Designing a minibinder against a pyridoxamine 5'-phosphate oxidase N-terminal domain-containing protein

The chemical problem at this site is how to cover a largely helical surface where alanine, glycine and leucine sit among arginines. A binder has to bury the nonpolar patches while accommodating long, charged side chains beside them. The target was a pyridoxamine 5'-phosphate oxidase N-terminal domain-containing protein, and the binder had 67 residues. Nothing here was measured: every structure and outcome was computed.

Target sequence: MPELAEAEARRRFTAARVARLATVDEAGRPHQVPVVCVTVSAEGTGAADRIVTAVDHKPKTTARLKRLRNIAAHPAVCLLADAYDEDWDHLWWVRADGEASVLTPGAADPAVRQAHARAVGLLCAKYPQYRDDPPAGPVIAVTVRRWSGWQARAEPSGRRTPCTPVVPETHEE

Starting binder: NEDEFAGFTREERKITFLYMAMALLKLSGSFDAEKMAKELGLTPEEAKELLAEARQAQKKADAADNQ

This is the structural model for those sequences.
């Protein structure tokens, strides 16, 4: 199975419009939800790459609290983006493995408030749907430890039209 | 070296600044706009214009909420 280079996996994940976020509850059971997200590259700085995703723009909901409890108990998370095509030679997936933290909008620490606001700005830039009603709730920030990926057939770099990932279009409620 | 915002157009970087500023104005009212602009690759002049736009947008939102 052809393995994608980490830089290519990062590039494809960064271009993806939707991904699936995997978290683990207190009992070790997996949970997975579709998310929209922004990748912030730290290439050339020595810092880890980061991925940010908003949890429901309303401050408190039962579903939102589940993800936040999972991350508090087990910060290790994974995000997956993929592409389905009827020509199976064009299939691929990319994955980010990392550790999540929660940025709250009302945090006492000004640095956390600024990180939250930056994530809101990035999400509004990538997703016009947020501009009329910007995320007002917590942001999950993932420090990426590893990029990995796979493709069904090796493709020459820069000579192929990128595939759009095949992922559900609905947000978790 | 690729810019950490390589996937963002200049317009998207401006939008990022605008909505970041609106969020900070709503939550704290205090932040370093010059540092924000530098991180996003914007000039101080662009930052001043975008901050003015963020303040105006927040005033309109506040007025609508009070109706």

In the starting model, the binder's first helix laid I15, T16, Y19, M20, A23 and L24 against the target between Q114 and P134. From the preceding loop, binder F5 and F8 reached target L122, and binder E4 formed a salt bridge with target R118. Each variant was built on the current lead and compared with it.

Variant 1. A23→D lowered predicted affinity relative to the starting design. The alanine, in the binder's first helix, had rested against target A117. Aspartate kept that contact and added a hydrogen bond to target H116, while binder F8 lost target V38. The new bond may not have repaid the cost of partly burying a carboxylate.

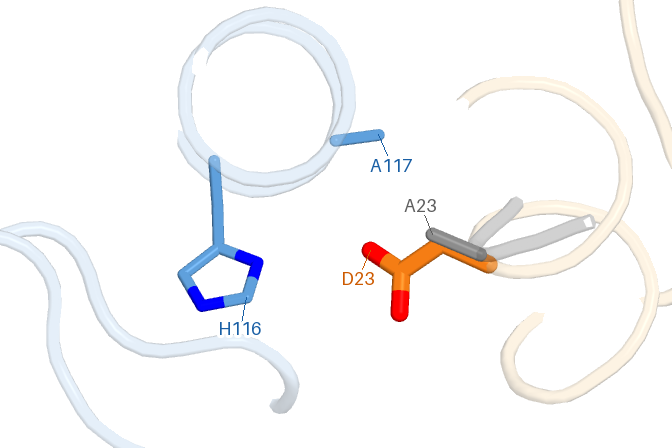
A23→D beside target H116 and A117, with the old side chain in gray, the new one in orange and target residues in blue. Throughout, dashed lines are the polar contacts of just the one model drawn; some don't hold up in repeat predictions, and the text doesn't count them.

Variant 2. With A23→S and S28→P, the modelled hold on the target was firmer. Serine only grazed target A117, and the loop proline gave up a faint contact with target R113. Elsewhere, binder S30 gained a hydrogen bond to R113 and binder E12 met target A125, though binder I15 lost target R131. Proline may have usefully stiffened the loop, but neither swap could be credited alone. Both were carried forward.

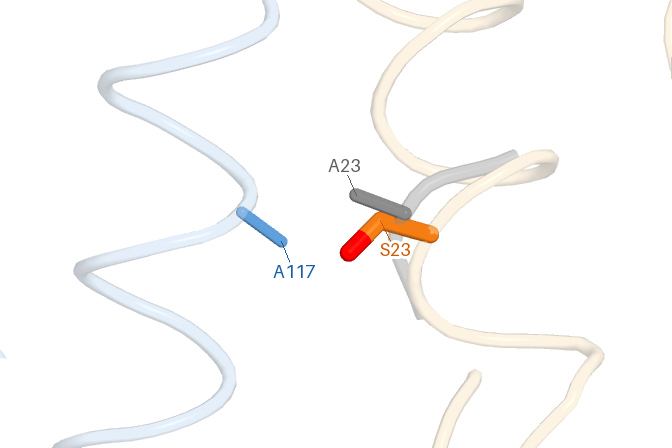
A23→S beside target A117.

Variant 3. E12→P cut predicted affinity sharply. The glutamate, in the binder's first helix, had lain against target A125; with proline, no reliable binding arrangement emerged. Proline lacks a backbone NH and restricts backbone geometry, so it may have distorted this end of the helix.

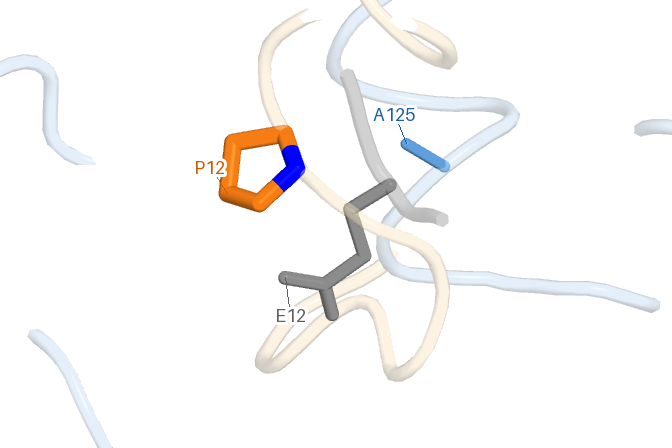
E12→P near target A125, with the variant overlaid on the earlier design's pose.

Variant 4. With F8→L and L27→G installed, the design was predicted to be a better binder. Both positions lie in loops. Binder F8 had contacted target V38 and L122, whereas leucine only brushed L122, and glycine dropped a marginal contact with target R113. Binder F5, I15 and S23 now settled against target R118, R131 and A117 respectively, while the contacts gained by binder E12 and S30 faded. Smaller loop residues perhaps let the helix seat better. The pair became part of the current lead.

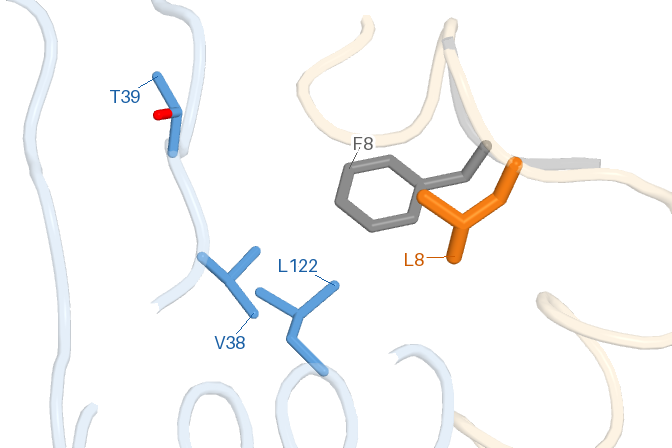
F8→L with target V38, T39 and L122.

Variant 5. I15→Y was strongly unfavorable for predicted binding. Isoleucine had reached from the binder's first helix to target A125 and the arm of R131. The tyrosine variant had no dependable placement, suggesting that a long aromatic ring did not fit this space.

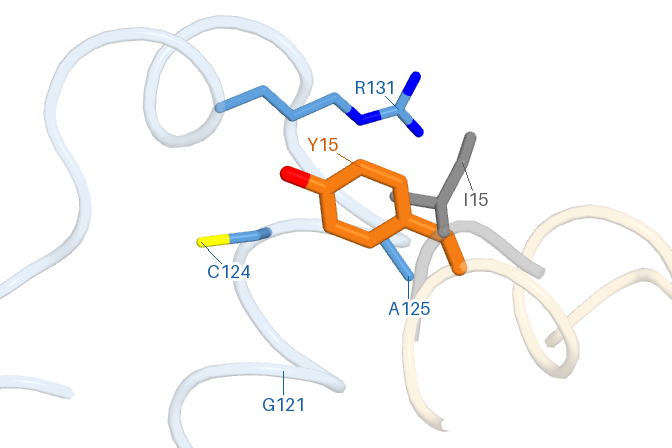
I15→Y with target G121, C124, A125 and R131.

Variant 6. For E4→L with S23→H, the prediction was a steep decline from the current lead. Binder position 4 traded its contact with target V40 and its R118 salt bridge for a contact with target E43. Histidine still met target A117, and also leaned on and hydrogen-bonded to target H116. Either the lost charge pair or crowding at position 23 could have been responsible.

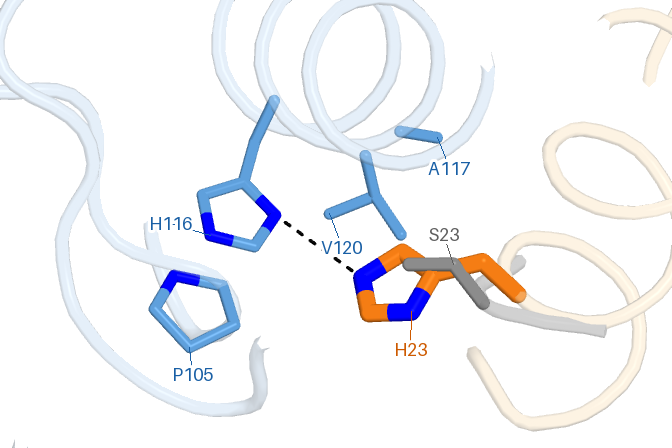
S23→H with target P105, H116, A117 and V120.

Variant 7. Judged against the current lead, I15→A had a far looser predicted hold. The model no longer placed the binder with confidence. A methyl group probably could not fill the space isoleucine had occupied against target A125 and R131. Together with the tyrosine result, this pointed to a narrow size preference.

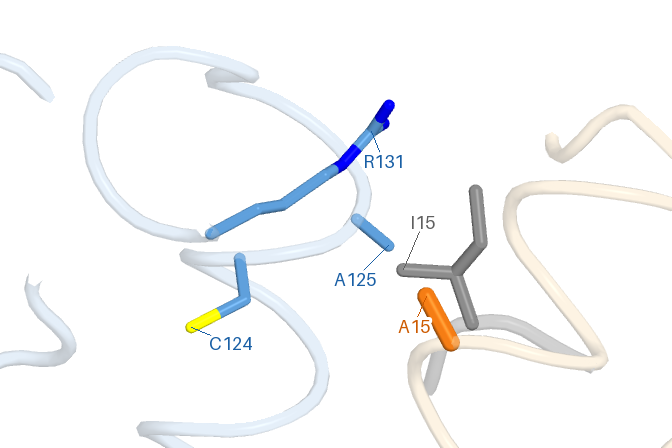
I15→A with target C124, A125 and R131.

Variant 8. Combining E12→I and M20→D greatly lowered predicted affinity. The binder adopted a different pose. Its position 12 moved from the edge of target A125 to H57 and L65. Position 20 left target A117 and R118 for A107 and A108, hydrogen-bonding to the A108 backbone. Replacing methionine's flexible nonpolar chain with a short acid plausibly undermined the original site, although the isoleucine may have contributed.

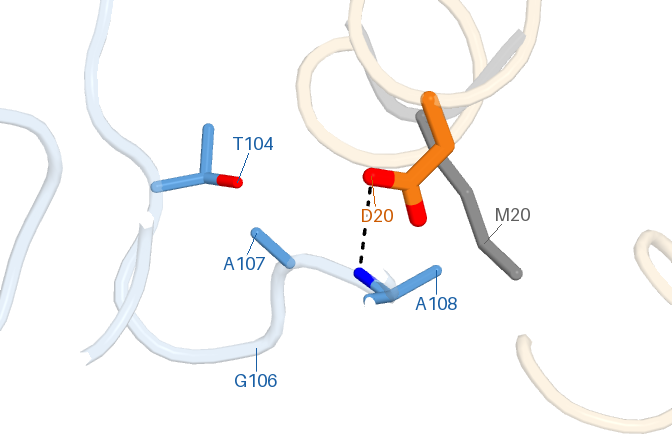
M20→D with target T104, G106, A107 and A108, with the old binder overlaid on the new pose.

Variant 9. Carrying L8→K, the design was expected to be a much poorer binder. The loop leucine had only skimmed target L122, yet lysine left the binding arrangement uncertain. So light a contact hardly explains the drop. A positive charge near target K126, or lost nonpolar packing within the binder, might.

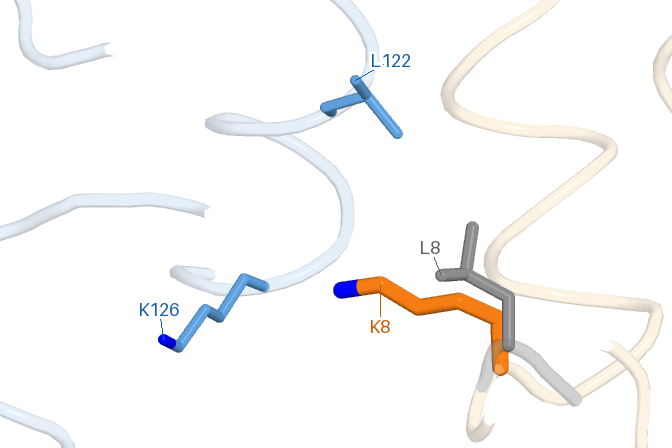
L8→K near target L122 and K126, with the variant overlaid on the earlier design's pose.

Variant 10. E4→L with Y19→W was highly unfavorable for computed binding. Binder Y19 had nestled against target C124, R131 and P134 and hydrogen-bonded to the R131 backbone. Tryptophan is bulkier and lacks that hydroxyl, while leucine could not replace binder E4's salt bridge. No trustworthy complex emerged, and the two effects could not be separated.

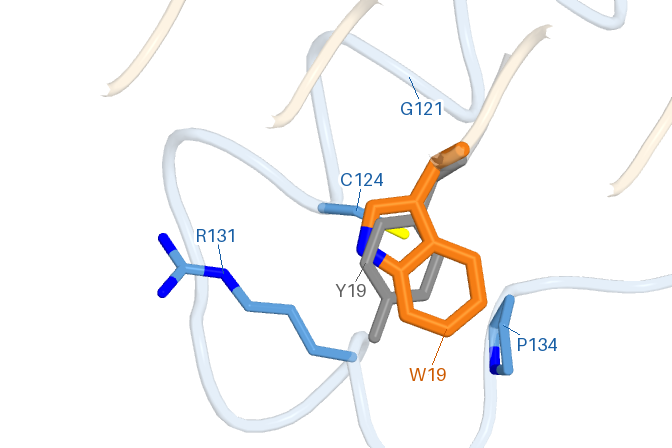
Y19→W with target G121, C124, R131 and P134.

Variant 11. For E4→P with Y19→F, predicted affinity fell below the current lead's. Phenylalanine kept the ring contacts with target C124, R131 and P134 but lost the backbone hydrogen bond. Proline met target E43 in place of V40 and R118. The drop was milder than in the previous variant, consistent with a six-membered ring suiting this spot, though the residue at position 4 differed too.

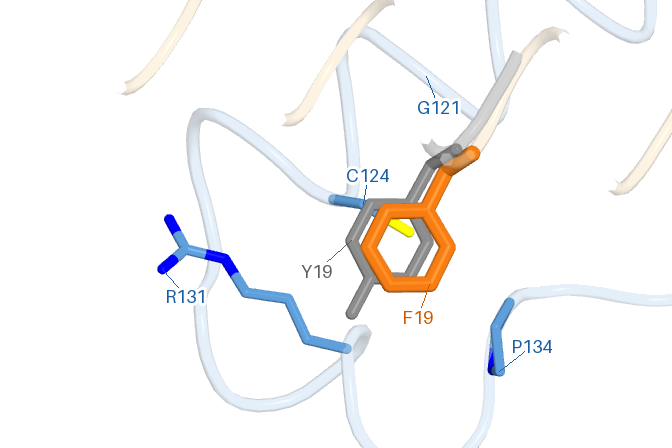
Y19→F with target G121, C124, R131 and P134.

Variant 12. I15→Y with E39→N gave a much looser modelled hold. Binder I15 had contacted target A125 and R131, and E39, in the binder's second helix, had been just within reach of target R118. The variant could not be placed reliably. Tyrosine alone had done the same, so this said little about asparagine.

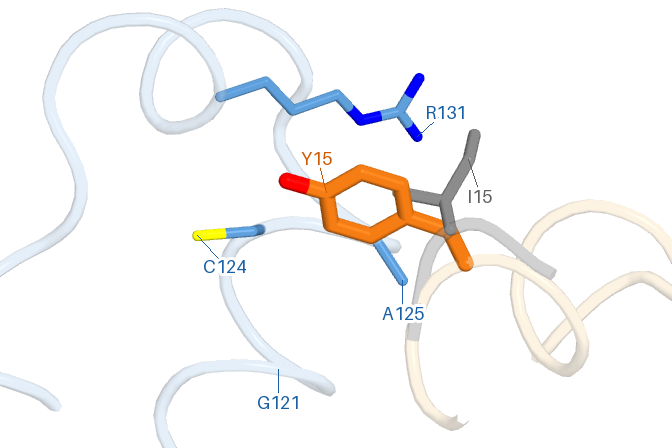
I15→Y with target G121, C124, A125 and R131.

Variant 13. S23→Y reduced predicted affinity drastically. Where serine had simply touched target A117, tyrosine also reached target P105 and H116 and hydrogen-bonded to H116. Aspartate, histidine and tyrosine had now each made that bond in a variant that fared worse. The likeliest reading was that larger side chains hindered the helix's close approach.

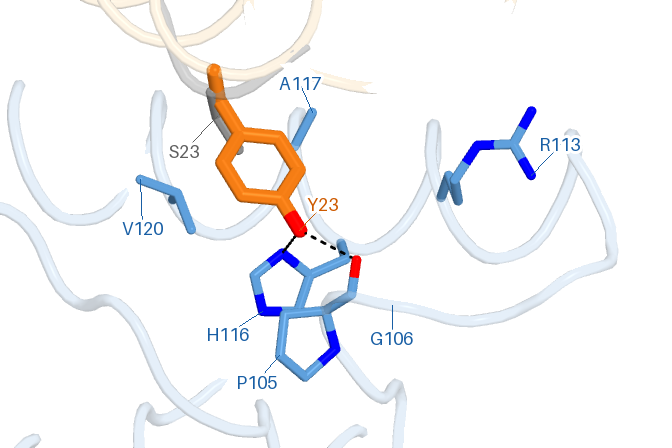
S23→Y with target P105, G106, R113, H116, A117 and V120.

Variant 14. With E12→S, the design was predicted to be a roughly equivalent binder, and the current lead stayed. Serine, like glutamate, only grazed target A125, so the charge appeared dispensable. Binder E4 lost its salt bridge to target R118, and binder F5 lost R118 and L122, suggesting that these loop contacts had some slack.

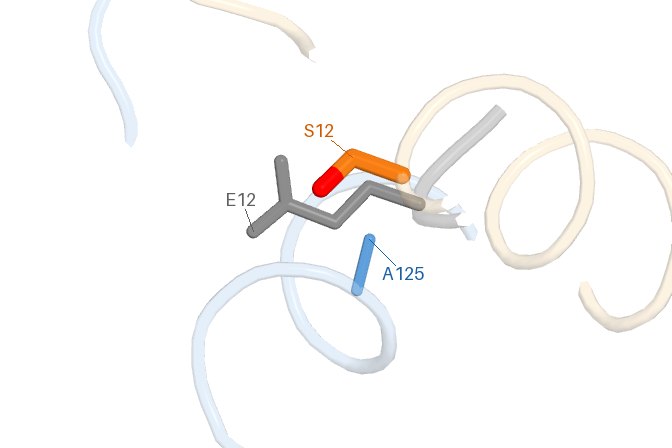
E12→S beside target A125.

Variant 15. L40→R was favorable for predicted binding. The leucine, in the binder's second helix, had made no lasting target contact. Arginine came close to target R118, a like-charge pairing that would ordinarily repel. Binder I15 gained target C124, while binder F5 lost R118. These contacts do not clearly explain the gain, which may have come from a subtle repositioning. The swap was kept.

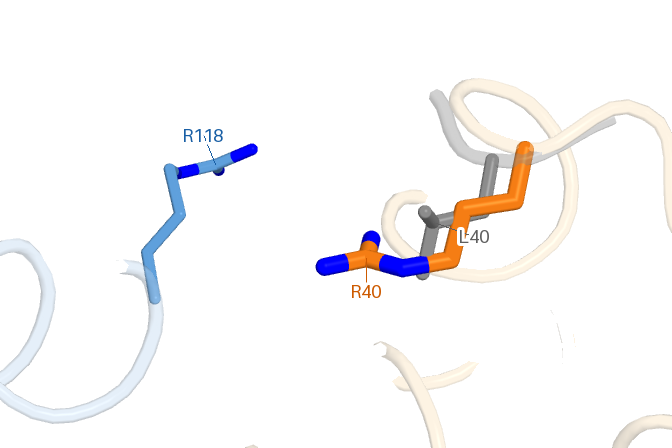
L40→R beside target R118.

Variant 16. For E12→R with R40→S, the computed result was a large decline from the current lead. Binder E12 had been at the edge of target A125 and binder R40 near target R118; afterward, no pose was convincing. Arginine at 12 may have been repelled by target R17 and K126, but the swap at 40 clouded that reading.

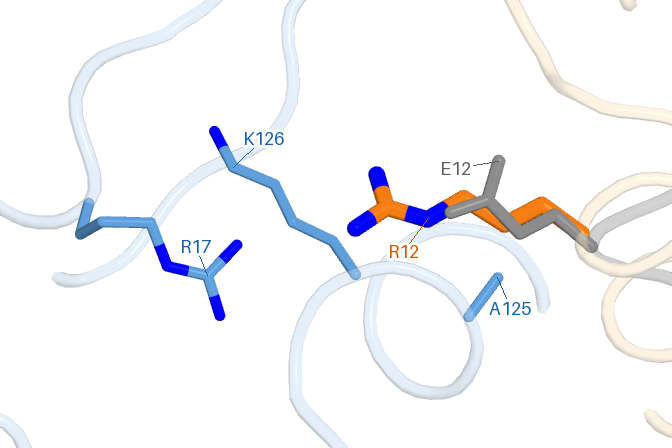
E12→R with target R17, A125 and K126.

Variant 17. F5→I with E12→W left the predicted hold far looser. Isoleucine lost the contact binder F5 had made with target L122. Tryptophan, replacing a glancing contact, pressed against target A125 and K126 and hydrogen-bonded to the A125 backbone. The pose shifted, pulling binder E4 off target V40 and R118, and binder I15 off target C124. The new contacts apparently did not make up for those lost.

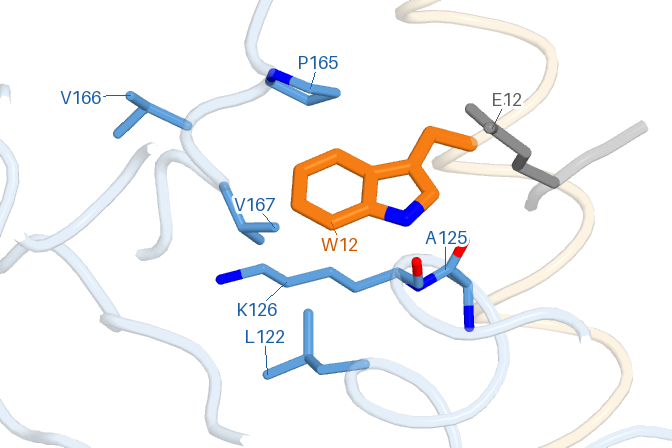
E12→W with target L122, A125, K126, P165, V166 and V167.

Variant 18. E12→M with L24→R lowered predicted affinity severely. Binder E12 had only brushed target A125, but L24, in the same helix, had covered target Q114 and A117. The variant had no credible placement. Arginine would put a positive charge on that patch, close to target R113, although methionine's share of the damage was unknown.

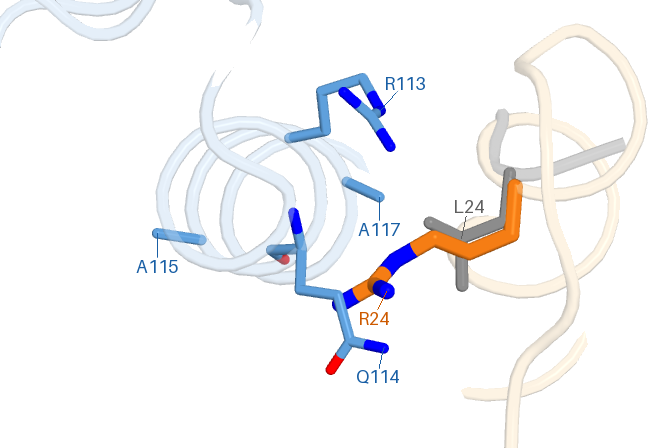
L24→R near target R113, Q114, A115 and A117, with the variant overlaid on the earlier design's pose.

The best design overall was variant 15, carrying F8→L, A23→S, L27→G, S28→P and L40→R. It was predicted to bind far better than the start, with a confidently modelled interface. In its final model, binder P28 also rested against target R113, and binder E39 formed a salt bridge with target R118.

Final binder: NEDEFAGLTREERKITFLYMAMSLLKGPGSFDAEKMAKERGLTPEEAKELLAEARQAQKKADAADNQ

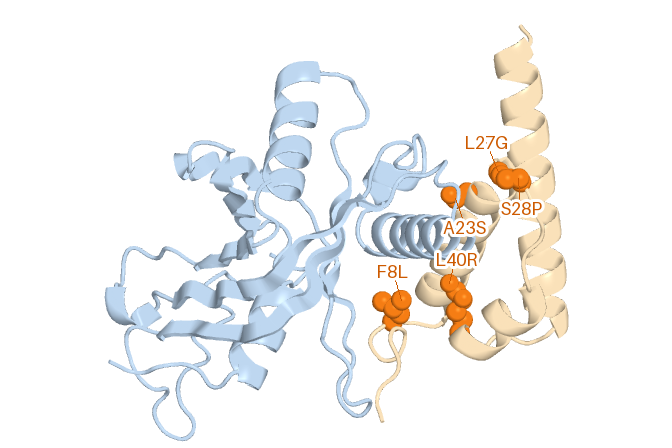
The final complex, with the target in pale blue, the binder in pale orange and side chains that differ from the start as orange spheres.

For this target, the predictions favor a closely seated helix. At binder position 15 they favor a medium, branched nonpolar side chain against target C124, A125 and R131, with isoleucine well ahead of alanine or tyrosine. At 23 they favor something small, such as serine or alanine, facing target A117. Binder Y19 supplied a ring and a hydrogen bond to the target R131 backbone, while binder M20 and L24 gave nonpolar cover around target A117. Those three look worth keeping, though each was changed only alongside another swap. Binder T16, against target G121 and L122, was never varied.

Around the edges, the favored design had acids at binder positions 4 and 39 pairing with target R118, F5 against target L122, leucine at 8, glycine and proline at 27 and 28, and, for unclear reasons, arginine at 40. Position 12 accepted glutamate or serine. The predictions argue against proline at 12, lysine at 8 and enlarging 23 to reach target H116, and more tentatively against bulky or positive residues at 12 and charges at 20 or 24.